# Reading a nanobody interface, one edit at a time

A phenylalanine sits in a loop of this protein, and several side chains of the nanobody in this post crowd against it. Arginines and a glutamate lie close by, so a binder here has to satisfy grease and charge at once. The protein is a PPOX class F420-dependent oxidoreductase from Actinomycetota, and the sequence may be one domain of it.

Target sequence: MAISDDARTLLEQPLFASLATIGPDGHPQVTVVWLHVEGDHVVFNTAEGRAKHRNMAADPRVTILLLDPANGYRYAELRGTVAMTTEGGDAGIDALAQKYLGTDYPFQRDGEVRVQCLMSIDSEHWMG

Starting nanobody: QVQLVESGGGSVQAGGSLRLSCAASGKIYGIIISGWFRQAPGKEREGVAALLIIDGETYYADSVKGRFTVSLDNAKNTVYLQMNSLKPEDTALYYCAAFVSVLDSSGRAKVELYWGQGTQVTVSA

A model of the two together, with the target as the first chain:
């Protein structure tokens, strides 16, 4: 589904977004990620070996919470599924770093494999 | 509005330790990346250590790996650089820098880069 204008306004900002993934035994894991928007996809990046990477490989359903930085009682819940690829993983984290820092990603690690995550949105729910 | 203030520099003999502090003041939404840079006389400024706050990613220059540790005290908005096993080659003016998220007048988040004034570290043979 298309991302609403209100959600795009939050997603344009360099927010600390909460990403929930389905962990082992169905227990949710929540971490903070950098986000941006490409078309109707929410895009983030991780690395092979992270718990969220393993969780999304086993079950691609995810939830993102976007808190308004000026008002913690205003937020959006985005639910959807993630497609992951290592193609363009380094370019992807650099693009996020350009949004958040104004520079390419400054932490370069030999042997680390970056994973591009494209989230398709199934539902959007607002509080506030 | 945001200021970074370094402290903890000084003179120490080789093999000694120092702990640098970088306190952030002002109204901030959060610190994204904090780092330490140094500049010796006649040399270009170089990155020493950095910490990405979100997931604890760290960077260390090869010359300081295993000897220096960067850390954050979120309650005090203060970043530390613990420097152990100091060498004369570590003598430099040390700067902290941080990418800081602030809210503009419309309540929207934006990121700005701030630099401290620098604190001198001198390591004698």
């Amino acid at each position: 589904m298309a991302i609403s204008d209100d959600a795009r306004t939050l997603l344009e900002q360099p927010l600390f977004a909460s990403l929930a993934t389905i962990g082992p035994d169905g227990h949710p894991q929540v971490t903070v990620v950098w986000l941006h928007v490409e078309g109707d996809h929410v895009v983030f990046n991780t690395a092979e070996g992270r718990a969220k990477h393993r969780n999304m490989a086993a079950d691609p359903r995810v939830t993102i919470l976007l808190l308004d930085p000026a008002n913690g009682y205003r937020y959006a819940e985005l639910r959807g599924t993630v497609a992951m690829t290592t193609e363009g993983g380094d370019a992807g984290i650099d693009a996020l770093a350009q949004k958040y820092l104004g520079t390419d990603y400054p932490f370069q690690r030999d042997g680390e494999v970056r994973v591009q995550c494209l989230m398709s949105i199934d539902s959007e729910h607002w509080m506030g | 509005q945001v200021q970074l203030v370094e402290s903890g520099g000084g003179s120490v003999q080789a093999g000694g330790s120092l702990r640098l502090s970088c306190a952030a003041s002002g109204k901030i939404y959060g610190i994204i990346i904090s780092g330490w840079f140094r500049q010796a006389p006649g040399k270009e400024r170089e990155g020493v250590a950095a910490l990405l706050i979100i997931d604890g990613e760290t960077y260390y220059a090869d010359s300081v790996k295993g000897r220096f540790t960067v850390s954050l005290d979120n309650a005090k908005n203060t970043v530390y650089l613990q420097m152990n096993s100091l060498k004369p080659e570590d003598t430099a003016l040390y700067y902290c820098a941080a990418f800081v998220s602030v809210l503009d007048s419309s309540g929207r988040a934006k990121v700005e880069l701030y630099w401290g004034q620098g604190t001198q570290v001198t390591v004698s043979a």

The phenylalanine is the target's Phe107. Its charged neighbours are Arg50, Arg109, Glu112 and Arg114, and a greasier patch runs through Phe16, Trp34, Pro69 and Leu101. Nanobody residues are numbered straight along the chain, not by an antibody scheme.

Structures and outcomes alike are computed, plausible guesses from a prediction model, and none has been measured. Each design changes the reference, meaning the best design so far, and replaces it only if it is predicted to do better.

## Phenylalanine 99 to lysine, with serine 101 to arginine

What happens when two CDR3 residues of the starting nanobody both become long and positively charged?

Prediction: the effect is positive, and large. This design becomes the reference. Phe99 packed on the target's Leu101; Lys99 still does, and its side chain also hydrogen-bonds to that residue's backbone. Ser101 had no steady contact, whereas Arg101 packs on Pro14 and Phe16 and hydrogen-bonds to the backbone of Pro14. A likely reason is that long, polar-tipped side chains can cover greasy neighbours and still reach backbone. The edits came together, so neither can claim the gain.

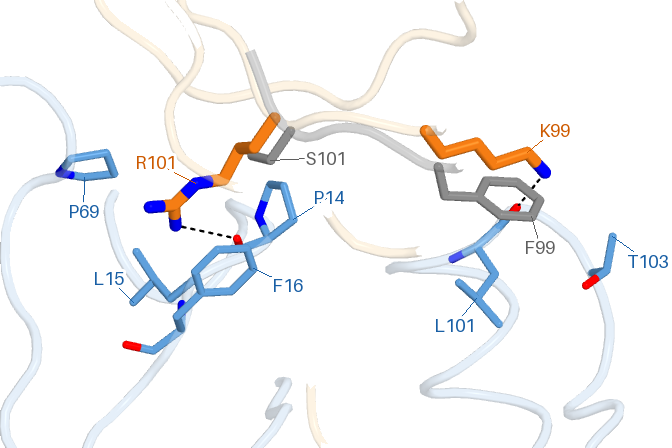
Phenylalanine 99 to lysine and serine 101 to arginine, with the old side chains in gray, the new ones in orange and target residues including Pro14, Phe16 and Leu101 in blue. Dashes in these pictures mark polar contacts in a single prediction; the text follows the consensus of the predictions, so the two can differ.

## Glutamate 57 to tryptophan

Residue 57, in CDR2, lies beside Phe107. Would a large aromatic side chain suit it better than a charged one?

Prediction: this design underperforms in silico by a wide margin, and the reference stays. Glu57 packed on Phe107 and formed a salt bridge with the target's Arg109. Trp57 keeps the packing but loses the salt bridge, and Arg101 loses its hydrogen bond to Pro14 as well. Tryptophan carries no charge, so it probably cannot replace what glutamate offered the arginine.

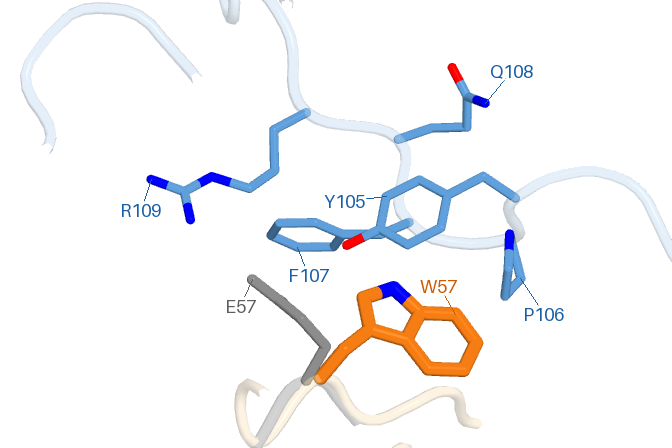
Glutamate 57 to tryptophan, beside the target's Phe107 and Arg109.

## Glutamate 57 to aspartate, with lysine 110 to tryptophan

What if residue 57 keeps its negative charge on a shorter side chain, while Lys110 in CDR3 becomes aromatic?

Prediction: binding is impaired, again by a large step, and the reference is unchanged. On paper Asp57 looks busy: it pairs with the target's Arg50 and Arg114, hydrogen-bonds to Tyr105 and still packs on Phe107. It loses Arg109 and sits near the like-charged Glu112. Lys110 had only a faint contact with Pro14, and Trp110 has none that holds. These contacts don't explain so large a drop, and the pair leaves open which edit is responsible.

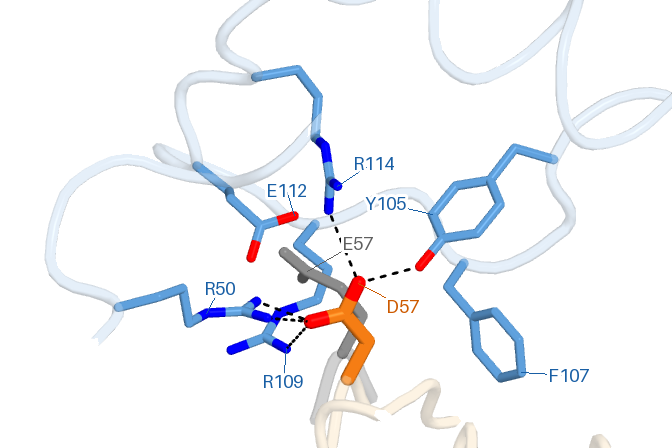
Glutamate 57 to aspartate, with the old binder laid onto the new pose, near the target's Arg50, Arg109, Glu112 and Arg114.

## Aspartate 55 to glutamate, with glutamate 57 to arginine

Can CDR2 take a longer acid at 55 and a reversed charge at 57?

Prediction: the pair outperforms the reference in silico, a plain gain, and both edits are carried forward. Asp55 had a hydrogen bond to the target's Tyr105; Glu55 keeps it and adds salt bridges with Arg50 and Arg114. Arg57 gives up the bridge to Arg109 but gains one to Glu112, hydrogen-bonds to the backbone of Phe107 and packs on Phe107 and Arg109. It also lies near three target arginines, a probable cost. The likely benefit is that each new side chain has an opposite charge to pair with, though the two edits were not separated.

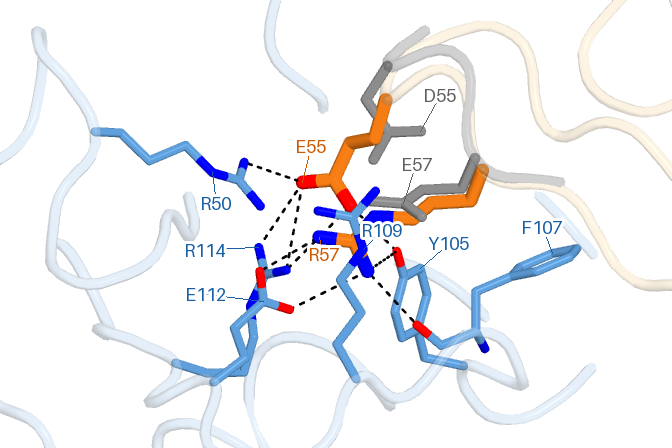
Aspartate 55 to glutamate and glutamate 57 to arginine, among the target's Arg50, Tyr105, Phe107, Glu112 and Arg114.

## Leucine 103 to valine

Leu103 in CDR3 rests on the target's Pro69 and Ala70. Does it matter if this greasy side chain gets slightly smaller?

Prediction: the effect is negative, and large for so modest an edit. The reference holds. Val103 packs on the same two residues as Leu103 did. The one listed loss is elsewhere, where Arg101 no longer hydrogen-bonds to the backbone of Pro14. Valine's smaller size may fill the space less well, but the contacts alone don't account for the scale of the drop.

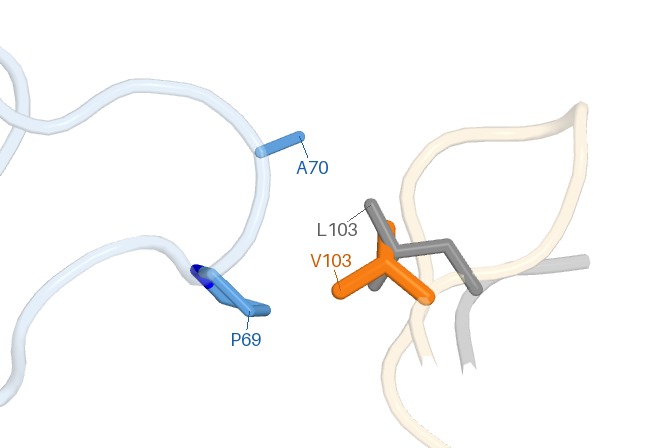
Leucine 103 to valine, against the target's Pro69 and Ala70.

## Leucine 52 to aspartate, with arginine 57 to tyrosine

How does CDR2 fare with an acid in place of Leu52 and an uncharged aromatic in place of Arg57?

Prediction: binding is impaired by a large margin, so neither edit is kept. Leu52 packed on the target's Trp34, Leu101, Tyr105 and Phe107; Asp52 keeps only Phe107 and adds a hydrogen bond to Tyr105. Tyr57 packs on Tyr105, Phe107 and Arg109, but its link to Glu112 is now a hydrogen bond, not a salt bridge. Arg101 also loses its hold on Pro14. A charged group is probably a poor replacement for leucine on a greasy surface, though the share owed to each edit is unknown.

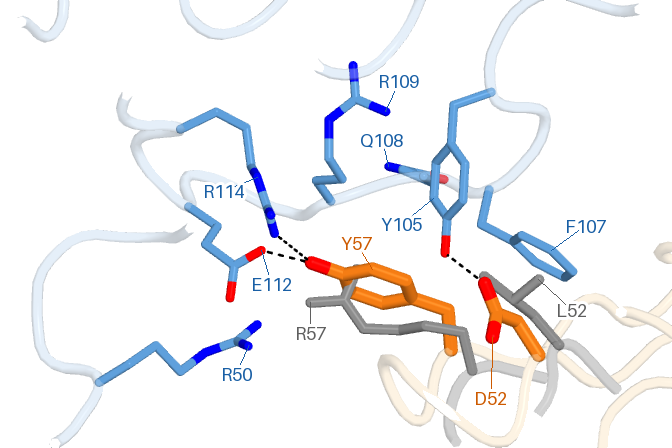
Leucine 52 to aspartate and arginine 57 to tyrosine, near the target's Tyr105, Phe107, Arg109 and Glu112.

## Alanine 50 to methionine

Ala50 is a small CDR2 residue at the edge of Phe107. Would a longer, flexible, greasy side chain make more of that neighbour?

Prediction: this design underperforms the reference, a plain loss, and alanine stays. Ala50 had only a slight contact with the target's Phe107, and Met50 has no more than that. The extra length buys no visible packing, and the contacts do not show why the result is worse rather than merely equal.

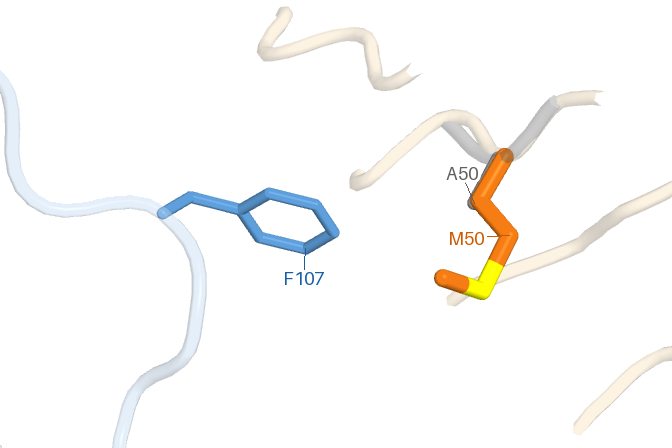
Alanine 50 to methionine, beside the target's Phe107.

## Isoleucine 54 to valine, with glycine 107 to glutamate

What follows from trimming Ile54 in CDR2 while giving Gly107 in CDR3 a charged side chain?

Prediction: the effect is negative, of plain size, and the reference is kept. Ile54 packed on the target's Val32, Val33 and Trp34; Val54 loses Val33. Residue 107 has only a marginal contact with Ala70 before and after. Leu103 also stops packing on Pro69. Valine is the smaller side chain, which may explain the thinner packing at 54, but the design doesn't say which edit costs more.

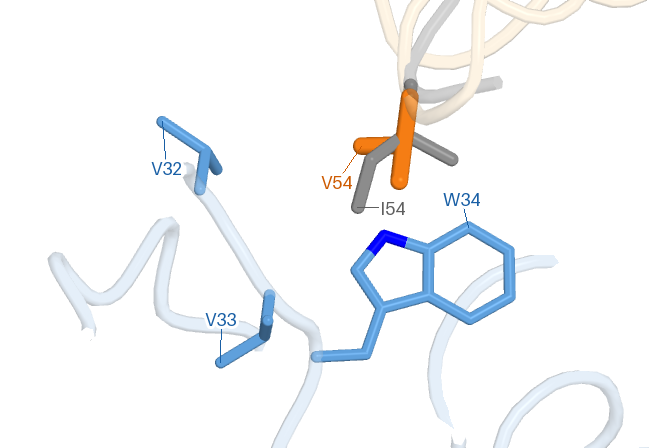
Isoleucine 54 to valine, against the target's Val32, Val33 and Trp34.

## Glycine 30 to aspartate, with isoleucine 54 to valine

The same valine now comes with an acid at position 30 in CDR1. How does that combination do?

Prediction: it falls far below the reference, which remains in place. Gly30 had a slight contact with the target's Phe16, and Asp30 has none that lasts. Val54 this time leaves Val32, Val33 and Trp34 and packs on Phe16 instead. Elsewhere, Leu52 loses Leu101, while Arg101 and Ala109 lose Pro14. The smaller side chain at 54 may again hold its place less firmly, but the aspartate could be just as much to blame.

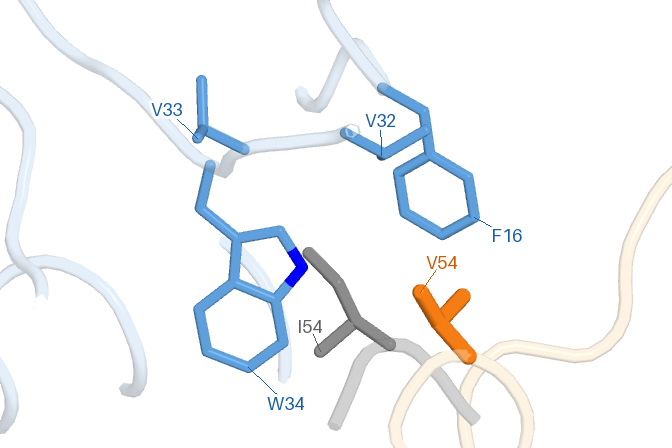
Isoleucine 54 to valine, near the target's Phe16, Val32, Val33 and Trp34.

## Glycine 30 to serine, with leucine 52 to isoleucine

Is a small polar group tolerated at 30 when Leu52 is swapped for its own isomer?

Prediction: binding is impaired, and the drop is large. The reference carries on. Leu52 packed on the target's Trp34, Leu101, Tyr105 and Phe107, but the model offers no trustworthy placement for this variant, so there are no new contacts to compare. Isoleucine is as greasy as leucine and differs in shape, which may matter here; serine 30 may matter too.

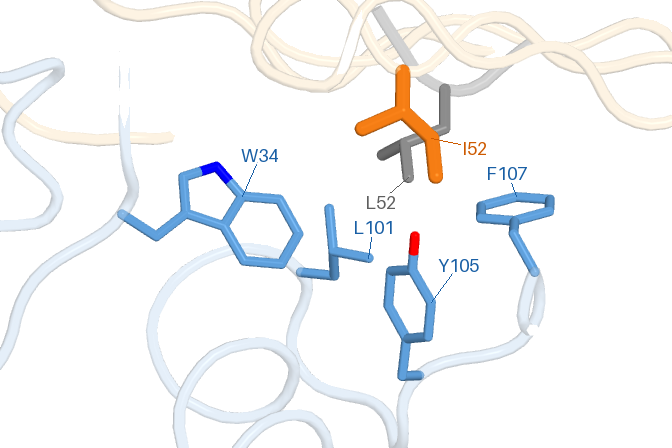
Leucine 52 to isoleucine, near the target's Trp34, Leu101, Tyr105 and Phe107.

## Isoleucine 33 to aspartate, with leucine 103 to glutamate

What if two greasy contact residues, one in CDR1 and one in CDR3, both turn acidic?

Prediction: the effect is strongly negative, and the reference is unchanged. Ile33 packed on the target's Leu101 and Phe107, and Leu103 on Pro69 and Ala70. The modelled pose of the variant is too uncertain to read. Negative charge has little to gain from such greasy partners, a reasonable inference for the pair but not a verdict on either edit alone.

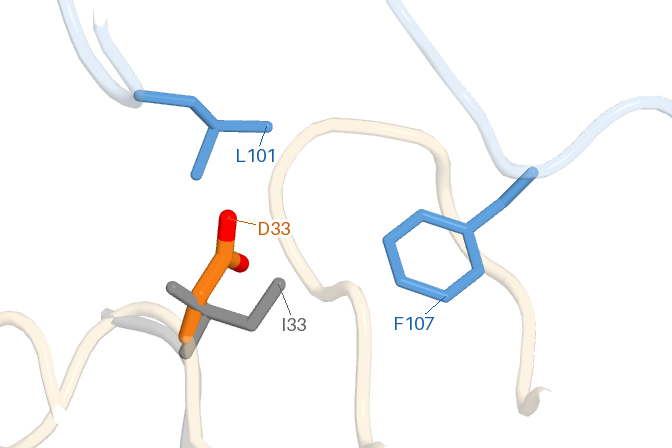
Isoleucine 33 to aspartate, laid onto the earlier design's pose beside the target's Leu101 and Phe107.

## Isoleucine 32 to leucine

Ile32 in CDR1 packs on Phe16. Does moving the branch point of this greasy side chain change anything?

Prediction: it is predicted to improve binding, a plain gain, and Leu32 joins the reference. Where Ile32 packed on the target's Phe16 alone, Leu32 also reaches Tyr100 and Leu101. Neighbours shift: Leu52 leaves Trp34 and Leu101 but gains Pro106, Ala50 packs on Phe107, and Ile54 loses Val32. Leucine's different shape probably lets it touch more of the greasy patch, and with a single edit the gain belongs to it.

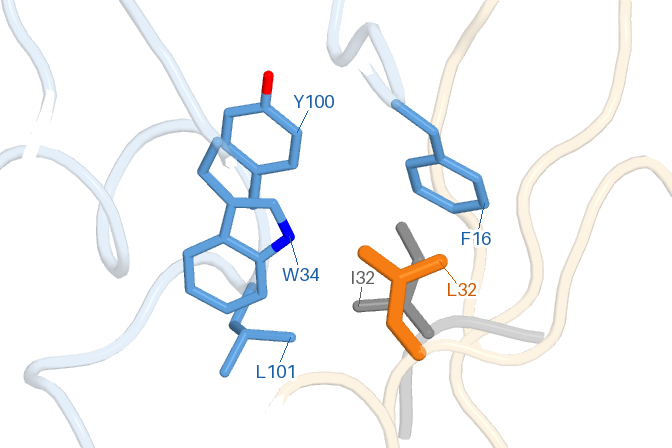
Isoleucine 32 to leucine, against the target's Phe16, Tyr100 and Leu101.

## Leucine 52 to glycine

With its neighbours rearranged, does CDR2 still need a side chain at 52?

Prediction: the design underperforms the reference, by a plain margin, and leucine is retained. Leu52 packed on the target's Tyr105, Pro106 and Phe107; Gly52 keeps only a trace of contact with Phe107. Ile54 regains Val32, and Glu55 is no longer close to Glu112, yet neither shift rescues the design. The simplest inference is that glycine has no side chain to cover these residues.

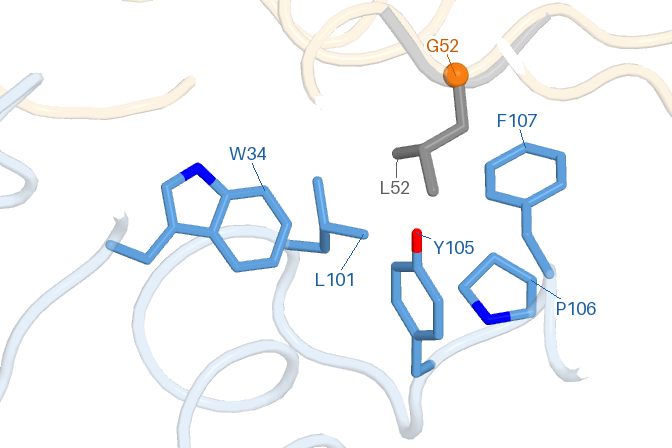
Leucine 52 to glycine, near the target's Tyr105, Pro106 and Phe107.

## Leucine 52 to phenylalanine

If glycine takes grease away, what does a bulkier aromatic do at the same position?

Prediction: the effect is negative, and large, so the reference stands. Leu52's packing on the target's Tyr105, Pro106 and Phe107 has no readable counterpart, because the variant's pose is not dependable. Phenylalanine may simply be too big for the space, but no contacts are available to confirm it.

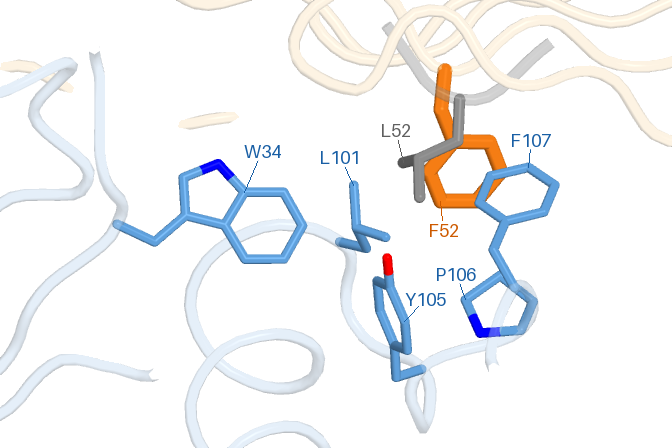
Leucine 52 to phenylalanine, near the target's Tyr105, Pro106 and Phe107.

## Leucine 52 to lysine, with lysine 110 to leucine

Can a positive charge work at 52 while Lys110 in CDR3 gives its own up?

Prediction: this design falls far short of the reference, and neither edit is adopted. Leu52 had its greasy contacts with Tyr105, Pro106 and Phe107, and Lys110 only a faint one with the target's Pro14. The model again gives no reliable pose. A charge at 52 probably sits poorly against that greasy surface, though the change at 110 may contribute.

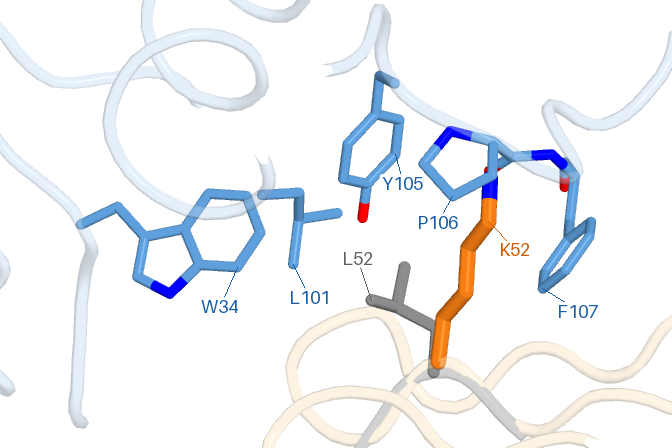
Leucine 52 to lysine, laid onto the earlier design's pose near the target's Tyr105, Pro106 and Phe107.

## The best design

The overall best is the reference set by leucine 32. It also carries glutamate 55, arginine 57, lysine 99 and arginine 101, and it is predicted to bind far better than the start.

Final nanobody: QVQLVESGGGSVQAGGSLRLSCAASGKIYGILISGWFRQAPGKEREGVAALLIIEGRTYYADSVKGRFTVSLDNAKNTVYLQMNSLKPEDTALYYCAAKVRVLDSSGRAKVELYWGQGTQVTVSA

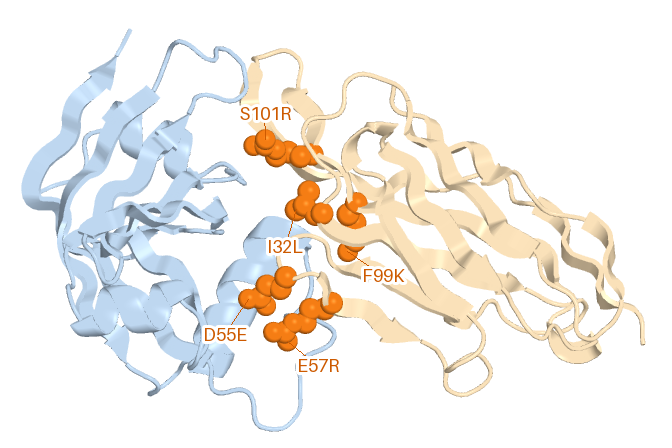
The whole final complex, with the target in pale blue, the binder in pale orange and the side chains that differ from the start as orange spheres.

## What this target wants from a binder

The predictions favor a greasy core with charge placed around it. At binder position 52, leucine outperforms every replacement tried. Glycine and phenylalanine lose on their own; aspartate, isoleucine and lysine lose in company. Leucine is also favored at 103, where even valine is costly, and at 32, where it beats isoleucine. Isoleucine looks worth keeping at 54 and 33, though the evidence there comes only from paired edits. At 50, alanine is preferred to methionine.

Around that core, the predictions favor glutamate at 55, facing the target's Arg50 and Arg114, together with arginine at 57, facing Glu112. Tryptophan at 57 gives up charge pairing and loses on its own. In CDR3, lysine 99 and arginine 101 are favored as a pair, reaching the backbone of Leu101 and Pro14.

What to avoid, then, is acid in the greasy core, and the assumption that a bigger or similar greasy side chain will do. Changes at 30, 107 and 110 never helped, but each came with another edit, so those positions remain open questions. So does actual binding, which only an experiment can settle.